# An antibody Fv at the surface of a mitomycin resistance protein

The starting design was an antibody Fv that sat against a largely helical patch of its target, a bacterial mitomycin resistance protein.

Target sequence: MHPAKVKREHVQRLTDLPNIGPAMAADLQMLGISRPEQLTGRDPYALYDELCAVTATRHDPCVIDVFISVVRFMDGGEARAWWAFTAERKGFLGEG

Starting design: VH: QITLKESGPTLVKPTQTLTLTCTFSGFSHRTLGVWDSWIRQPPGKALEWLASILRSDTKLYNPSLKSRLTVTKDTSKNQVVLTMTNMDPVDTATYYCARLSFGPEDYWGQGTLVTVSS VL: DIQMTQSPSSLSTSVGDRVTITCRASQDSKNSLAWYQQKPGKAPKLLIYDASKLQSGVASRFSGSGSGTDFTFTISSLQPEDVATYFCQQLGKYSVTFGQGTKLEIK

This is the structural model for those sequences.
Amino acid sequence: MHPAKVKREHVQRLTDLPNIGPAMAADLQMLGISRPEQLTGRDPYALYDELCAVTATRHDPCVIDVFISVVRFMDGGEARAWWAFTAERKGFLGEG
Amino acid sequence: QITLKESGPTLVKPTQTLTLTCTFSGFSHRTLGVWDSWIRQPPGKALEWLASILRSDTKLYNPSLKSRLTVTKDTSKNQVVLTMTNMDPVDTATYYCARLSFGPEDYWGQGTLVTVSS
Amino acid sequence: DIQMTQSPSSLSTSVGDRVTITCRASQDSKNSLAWYQQKPGKAPKLLIYDASKLQSGVASRFSGSGSGTDFTFTISSLQPEDVATYFCQQLGKYSVTFGQGTKLEIK
Repeated sequence: MHPAKVKREHVQRLTDLPNIGPAMAADLQMLGISRPEQLTGRDPYALYDELCAVTATRHDPCVIDVFISVVRFMDGGEARAWWAFTAERKGFLGEG
Repeated sequence: QITLKESGPTLVKPTQTLTLTCTFSGFSHRTLGVWDSWIRQPPGKALEWLASILRSDTKLYNPSLKSRLTVTKDTSKNQVVLTMTNMDPVDTATYYCARLSFGPEDYWGQGTLVTVSS
Repeated sequence: DIQMTQSPSSLSTSVGDRVTITCRASQDSKNSLAWYQQKPGKAPKLLIYDASKLQSGVASRFSGSGSGTDFTFTISSLQPEDVATYFCQQLGKYSVTFGQGTKLEIK
């Protein structure tokens, strides 16, 4: 769902989360995540590593930014566009 | 600069348990999509994957050896530990620790030869 | 359970020749295939990742191609320092698989 349309009190399904469409919801389900509350306290970088392992595929790094956005939202943060986290991800990974 | 170093016994008797430690230096756990892995190579033979541990602490094992293997990590010491039970002379090999990835991140230790003989 | 079949098992050729080594996966690898060089007494060195991407600091005479189950590693012009054993490797679903290796020698 577009972050500007997300209402915390109306979040029930994965697709109610910021930046989560049907494809990303399917990815989360492959990780055993079927409900938004299962994202609370999770490590977005570990979720990315598990997604690569379960799909046997390297995913676009922006997938990490999406995971940061939904974990931070479920931890009480504001719904934000995934690209708001790109600089944070690059800094954390030490990209040069 | 990132380095990996294997440590542990170089001679083990049949039936004993082998414990090897991989010590990582010069990097953090901030590396993307990495599998901290143990691989062995019998003299003159192909590489054989033994086990890997992910950032999430998910543990992966070679199915043919799974009953004999345990992999753990200690992030406070930057260490990954392999335990292999019931050693046999056919297990004589050079044992490597390696950081593998779905991308360009690839680091190997120098390897340690473990000989299993009575 | 992924099997990697590498061909040929050994190869003897001349400096300057083009070298081709193939690797076949029993299942679609989604291009998560790597090529390694190993010299005696040393750990493997990554040359190619993602089937075709050259690792930093690796000479441009090395290349990889292919997709799905069939992959090819090429040395465009063999040099004396390229004498080694070459392996393909795949990170699969919850697994790591290596090819059996190709021993490359100079006549």

Binder residues are labelled VH or VL and numbered sequentially along each chain; unlabelled residues belong to the target. In CDR-H1, VH Leu32 lay against Tyr48, Ile64 and Leu93, and the backbone of VH Gly33 hydrogen-bonded to Asp49. CDR-H2 reached Asp43, Tyr45, Ala46 and Glu50, while CDR-L3 rested on Ala53 and Val54.

All structures and binding outcomes here were computed, not measured. At each step a script mutated the best design so far, called the incumbent, which gave way only to a better predicted binder.

## The CDR-L1 and CDR-H2 contacts

Step 1 made VL Lys30Arg, replacing a lysine that only grazed Thr55 and Thr57. Predicted affinity was about the same, and the starting design remained the incumbent. The arginine merely brushed Thr57, so exchanging positive side chains probably altered little in this pose.

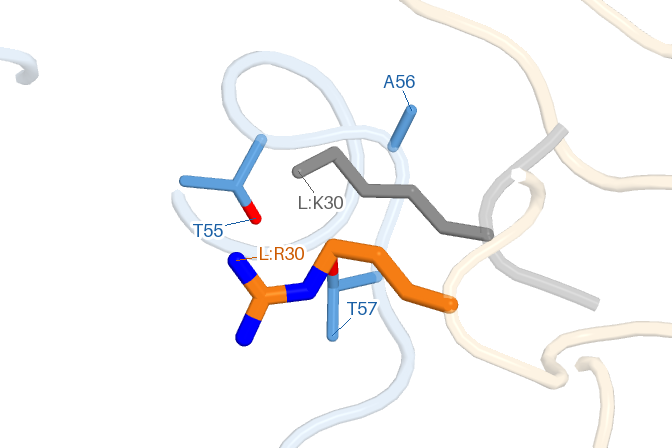
VL Lys30Arg, with the old side chain in gray, the new in orange, and target Thr55, Ala56 and Thr57 in blue. Each close-up shows one of several predicted models, with close polar atoms joined by dashes; some don't hold up in repeat predictions, and the text doesn't count them.

Step 2 made VH Arg55Ile, where the arginine had formed a salt bridge with Asp43 and leaned on Tyr45. The variant was a better predicted binder and became the incumbent. The pose shifted, placing the isoleucine against Phe92 and Leu93. VH Ser56 traded its hydrogen bond to Glu50 for backbone and side-chain bonds to Asp49, which VH Gly33 released. Hydrophobic packing and the reseated loop apparently outweighed the salt bridge.

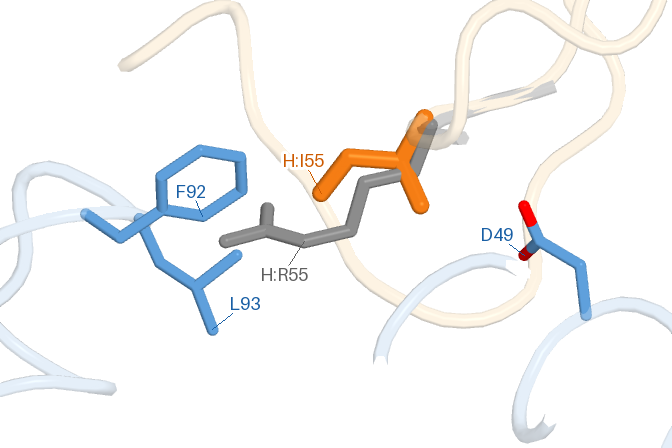
VH Arg55Ile near Asp49, Phe92 and Leu93, with the old binder overlaid on the new pose.

In step 3, VH Ser56Met replaced the serine that now bonded to Asp49 and sat against Tyr45 and Ala46. Predicted affinity was lower. Methionine kept the backbone bond and extended the packing to Phe92, but had no hydroxyl to offer Asp49. The added surface probably could not repay that loss.

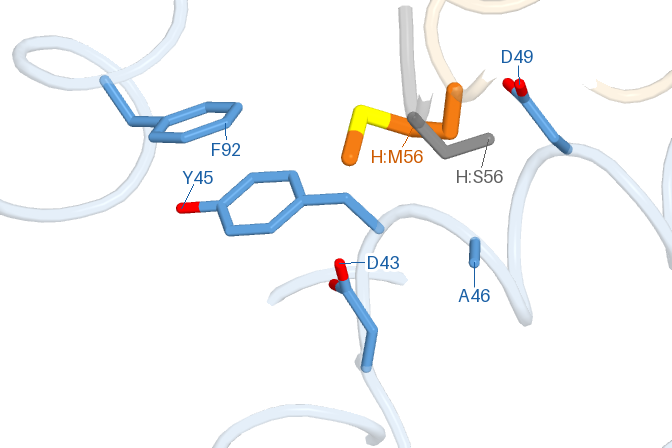
VH Ser56Met among Asp43, Tyr45, Ala46, Asp49 and Phe92.

## Along the target helix and the loop beyond it

Step 4 tried VH Phe102Leu in CDR-H3, where the ring had covered Cys52, Ala53, Ala56 and Thr57. This gave a poorer predicted binder. Leucine no longer reached Ala53; elsewhere, VH Leu32 left Pro61 and VL Lys30 lost a hydrogen bond to the Val54 backbone. A branched side chain may have fitted the end of the helix less well than a flat ring.

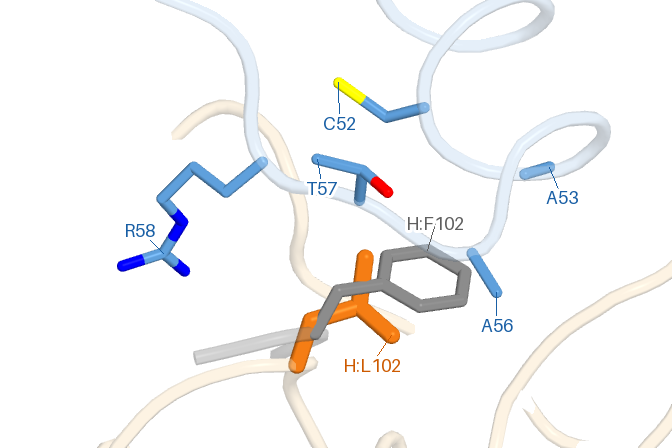
VH Phe102Leu beside Cys52, Ala53, Ala56, Thr57 and Arg58.

Step 5, VH Ser56Arg, returned to the serine that held Asp49. The variant had lower predicted affinity than the incumbent. Arginine formed a salt bridge with Asp43 and touched Tyr45, Ala46 and Phe92, but made neither of the serine's bonds to Asp49. The short hydroxyl seemed more useful here than a complementary charge.

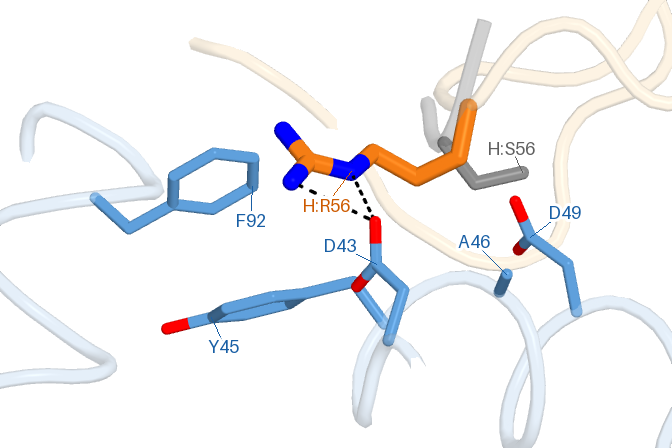
VH Ser56Arg with Asp43, Tyr45, Ala46, Asp49 and Phe92.

The mutation in step 6 was VH Trp35Tyr, at a tryptophan in marginal contact with Ala53. The result was a poorer predicted binder. Tyrosine settled against Ala53 and VH Gly33 regained Asp49, but VH Ser56 lost its backbone bond, and the VH Leu32–Pro61 and VL Lys30–Val54 contacts disappeared. The larger tryptophan may have helped position the surrounding loops.

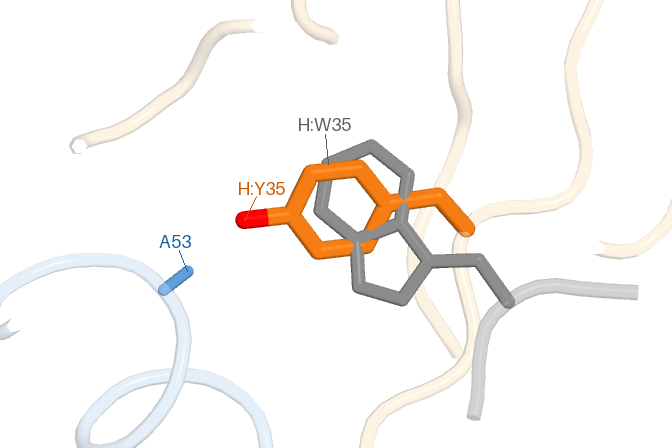
VH Trp35Tyr next to Ala53.

Step 7 made VH Phe102Thr, again replacing the ring over Cys52, Ala53, Ala56 and Thr57. Predicted affinity was far lower. Of that patch, threonine retained only Ala56. Smaller and more polar than leucine, it probably left still more of the surface uncovered.

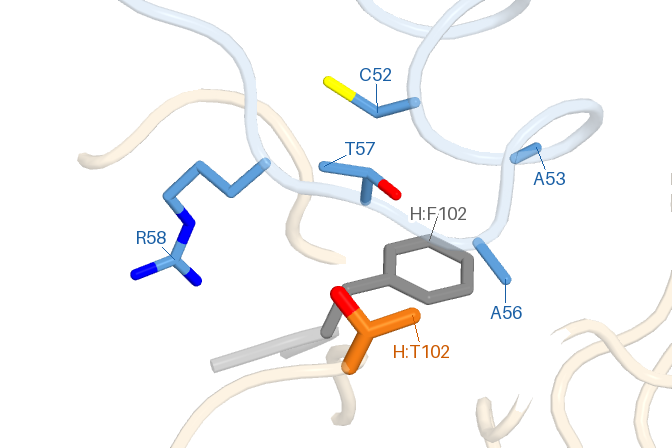
VH Phe102Thr with Cys52, Ala53, Ala56, Thr57 and Arg58.

Step 8 combined VH Gly33Tyr with VL Tyr94Phe. The glycine had lightly touched Tyr48 and Asp49, and the VL tyrosine had skimmed Glu50. Together the mutations made a poorer predicted binder. VH Tyr33 met Tyr48 and Arg58, and VL Phe94 met Ala53 and Val54, while VH Phe102 lost Ala53 and VL Lys30 lost its bond to Val54. New packing may have displaced more useful contacts, though neither mutation could be blamed alone.

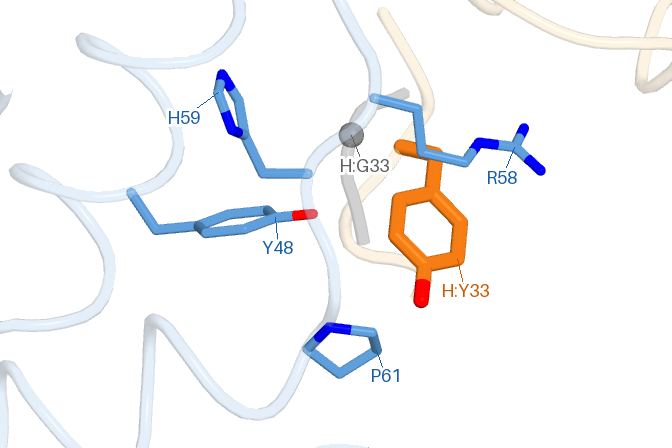
VH Gly33Tyr near Tyr48, Arg58, His59 and Pro61.

In step 9, VH Phe102Tyr added a hydroxyl to the ring lying across Cys52, Ala53, Ala56 and Thr57. Predicted affinity was essentially unchanged, so phenylalanine stayed. Tyrosine packed against only Cys52 and Ala56, yet held level where leucine had not. This suggested that a broad aromatic ring mattered more than the exact set of neighbours.

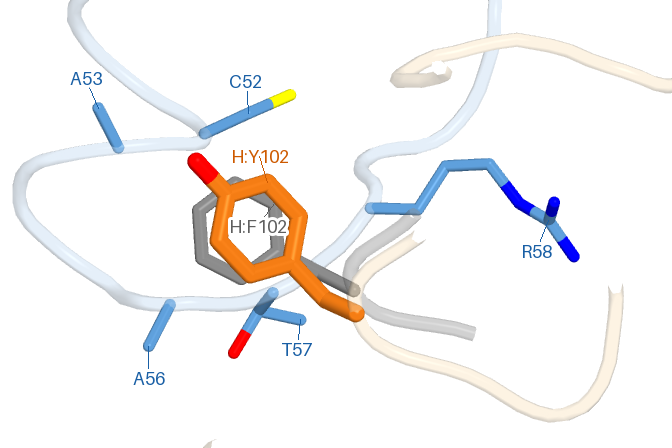
VH Phe102Tyr alongside Cys52, Ala53, Ala56, Thr57 and Arg58.

Step 10 paired VH Ser56Tyr with VH Phe102Leu, changing both the serine bonded to Asp49 and the ring at the helix end. The pair yielded lower predicted affinity. VH Tyr56 rested on Tyr45 and Phe92 without bonding to Asp49, and VH Leu102 held only Ala56 and Thr57. Leucine had already been unfavourable alone, so the tyrosine's share remained uncertain.

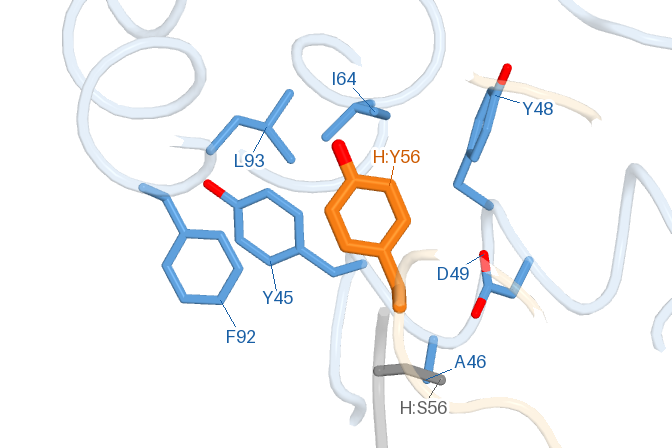
VH Ser56Tyr amid Tyr45, Ala46, Tyr48, Asp49, Ile64, Phe92 and Leu93.

Step 11 joined VH Ser56Asn, at the same partner of Asp49, to VH Glu105Asp, at a glutamate salt-bridged to Arg58. This was a far poorer predicted binder. Its placement on the target was too uncertain for contacts to be read. Both mutations looked conservative, but each changed the reach of a polar group, and either or both might have disrupted an anchor.

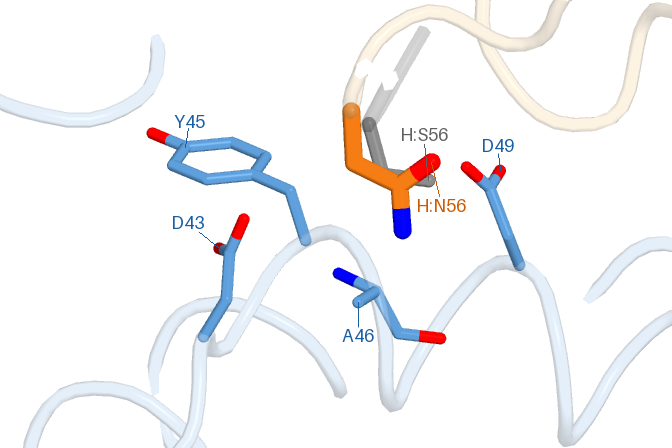
VH Ser56Asn, with the variant overlaid on the earlier pose beside Asp43, Tyr45, Ala46 and Asp49.

## CDR-H1 and the neighbouring loops

Step 12 made VH Ser28Asn, at a serine with no consistent target contact. The variant was a comparable predicted binder and was not carried forward. Asparagine found no steady partner either, which probably explained the lack of effect.

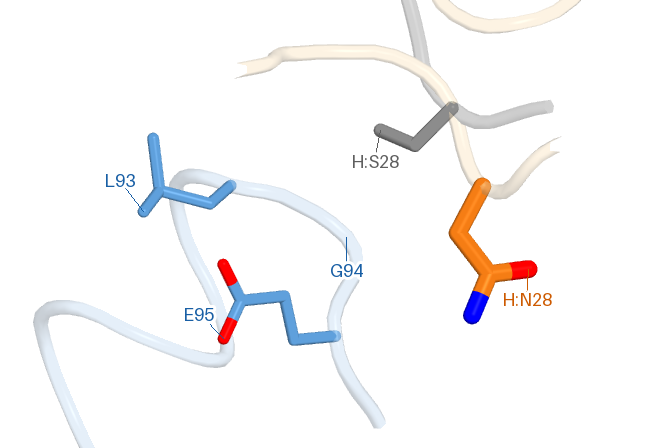
VH Ser28Asn shown with Leu93, Gly94 and Glu95.

Step 13 introduced VH Arg30Met and VH Gly33Tyr. The arginine had lain against Phe92 and Leu93, while the glycine just reached Tyr48 and Asp49. Predicted affinity came out much lower. In a shifted pose, VH Met30 kept only Leu93, VH Tyr33 pressed on Tyr48, Cys52 and Arg58, and VH Phe102 lost Cys52 and Ala53. Both variants carrying VH Tyr33 had fared worse, suggesting crowding, although that mutation was never tested alone.

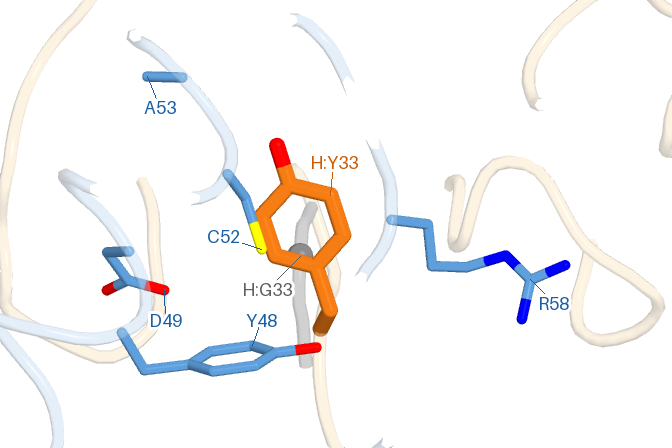
VH Gly33Tyr among Tyr48, Asp49, Cys52, Ala53 and Arg58.

Step 14 combined VH Leu32Val with VL Lys30Arg. The leucine had nestled among Tyr48, Pro61, Ile64 and Leu93, and the lysine had hydrogen-bonded to the Val54 backbone. Predicted affinity was higher, and both mutations entered the incumbent. VH Val32 kept the same hydrophobic neighbours and added a backbone bond to Arg58. VL Arg30 bonded to the backbones of Ala53 and Val54 and lay against Ala56.

The shorter valine may have let its loop approach more closely, while arginine's guanidinium group could suit the carbonyls exposed at a helix end. VL Lys30Arg had been neutral in step 1, but in a different pose, so the credit could not be divided.

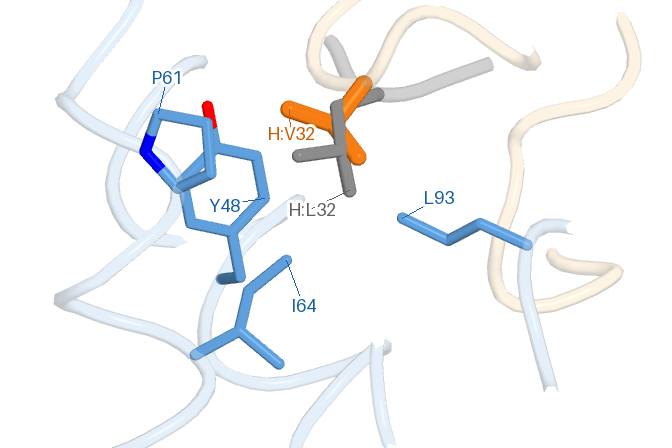
VH Leu32Val among Tyr48, Pro61, Ile64 and Leu93.

In step 15, VH Gly103Asp placed a side chain where glycine had made no lasting contact. A better predicted binder resulted, and it became the incumbent. The aspartate lay against Arg58 and formed a salt bridge with it. VH Arg30 also left Leu93 to pack against Arg58 and make a backbone bond to it. The new carboxylate probably helped directly, and may also have eased the repulsion between these arginines.

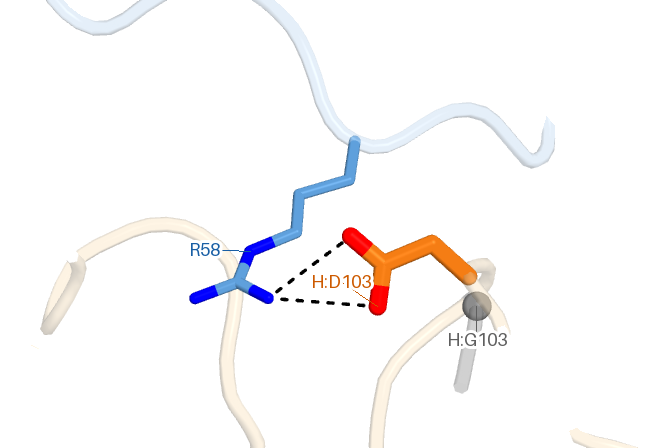
VH Gly103Asp beside Arg58.

Step 16 tried VH Val34Trp, at a valine that scarcely reached Arg58. Predicted affinity was lower, and valine stayed. Tryptophan packed against Arg58, but VH Arg30 and VH Val32 lost their backbone bonds to that residue, and VH Thr31 lost a hydrogen bond to Glu95. The bulky ring likely pushed CDR-H1 out of position.

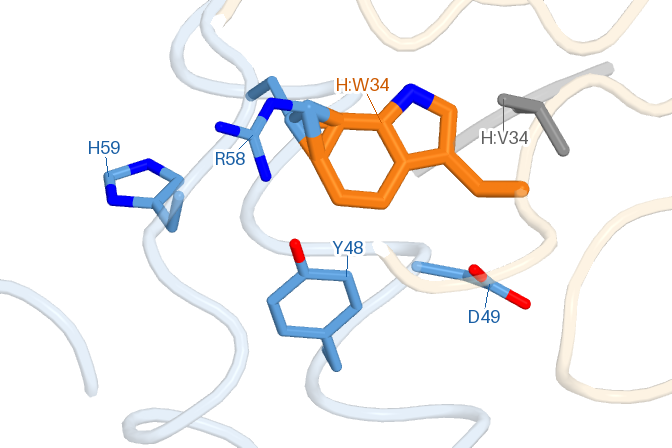
VH Val34Trp near Tyr48, Asp49, Arg58 and His59.

Step 17 made the reversion VH Ile55Arg. By then the isoleucine touched Tyr45, Tyr48 and Leu93, with its backbone bonded to Asp49. The variant was a much poorer predicted binder. Arginine recovered the Asp43 salt bridge, but the pose shifted and VH Arg30 came away from Arg58. As in step 2, this position appeared to govern how the whole Fv was seated.

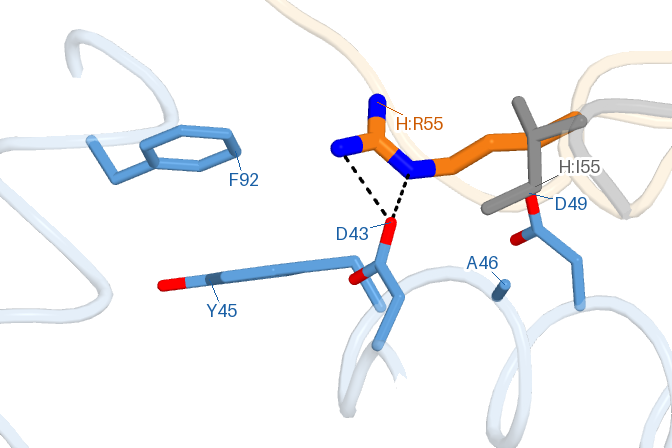
VH Ile55Arg near Asp43, Tyr45, Ala46, Asp49 and Phe92, with the old binder overlaid on the new pose.

## The interface as a whole

The best design was the incumbent from step 15, carrying VH Leu32Val, VH Arg55Ile, VH Gly103Asp and VL Lys30Arg. It was a far better predicted binder than the start, and its interface was modelled with confidence.

Final design: VH: QITLKESGPTLVKPTQTLTLTCTFSGFSHRTVGVWDSWIRQPPGKALEWLASILISDTKLYNPSLKSRLTVTKDTSKNQVVLTMTNMDPVDTATYYCARLSFDPEDYWGQGTLVTVSS VL: DIQMTQSPSSLSTSVGDRVTITCRASQDSRNSLAWYQQKPGKAPKLLIYDASKLQSGVASRFSGSGSGTDFTFTISSLQPEDVATYFCQQLGKYSVTFGQGTKLEIK

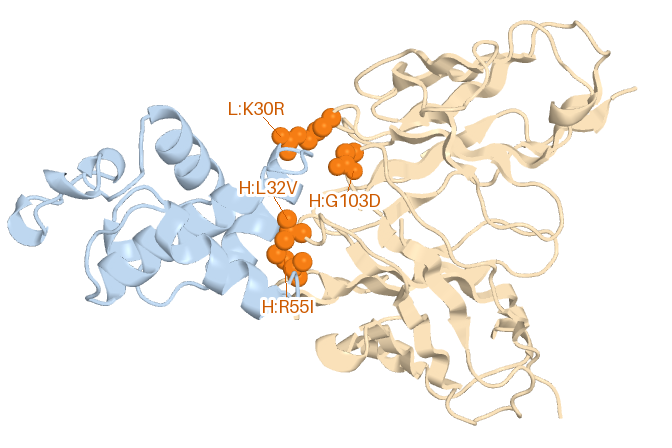
The final complex, with the target in pale blue, the binder in pale orange, and side chains that differ from the start as orange spheres.

The predictions favoured compact hydrophobic side chains on the surface formed by Tyr45, Tyr48, Pro61, Ile64 and Leu93, with isoleucine at VH 55 and, in the best design, valine at VH 32. They favoured a small hydrogen-bond donor, serine, at VH 56 for Asp49, and an aromatic ring at VH 102 over the helix end. Arg58 was best met by an acidic side chain at VH 103 and by the CDR-H1 backbone. Arginine at VL 30 bonded to the Val54 backbone, though its separate benefit was unproven.

The predictions disfavoured arginine at VH 55, larger residues at VH 56, smaller nonaromatic ones at VH 102, tryptophan at VH 34, tyrosine in place of VH Trp35, and possibly bulk at VH 33. Reaching for a salt bridge with Asp43, or adding packing at the expense of the existing hydrogen bonds to Asp49 and Arg58, repeatedly went with lower predicted affinity.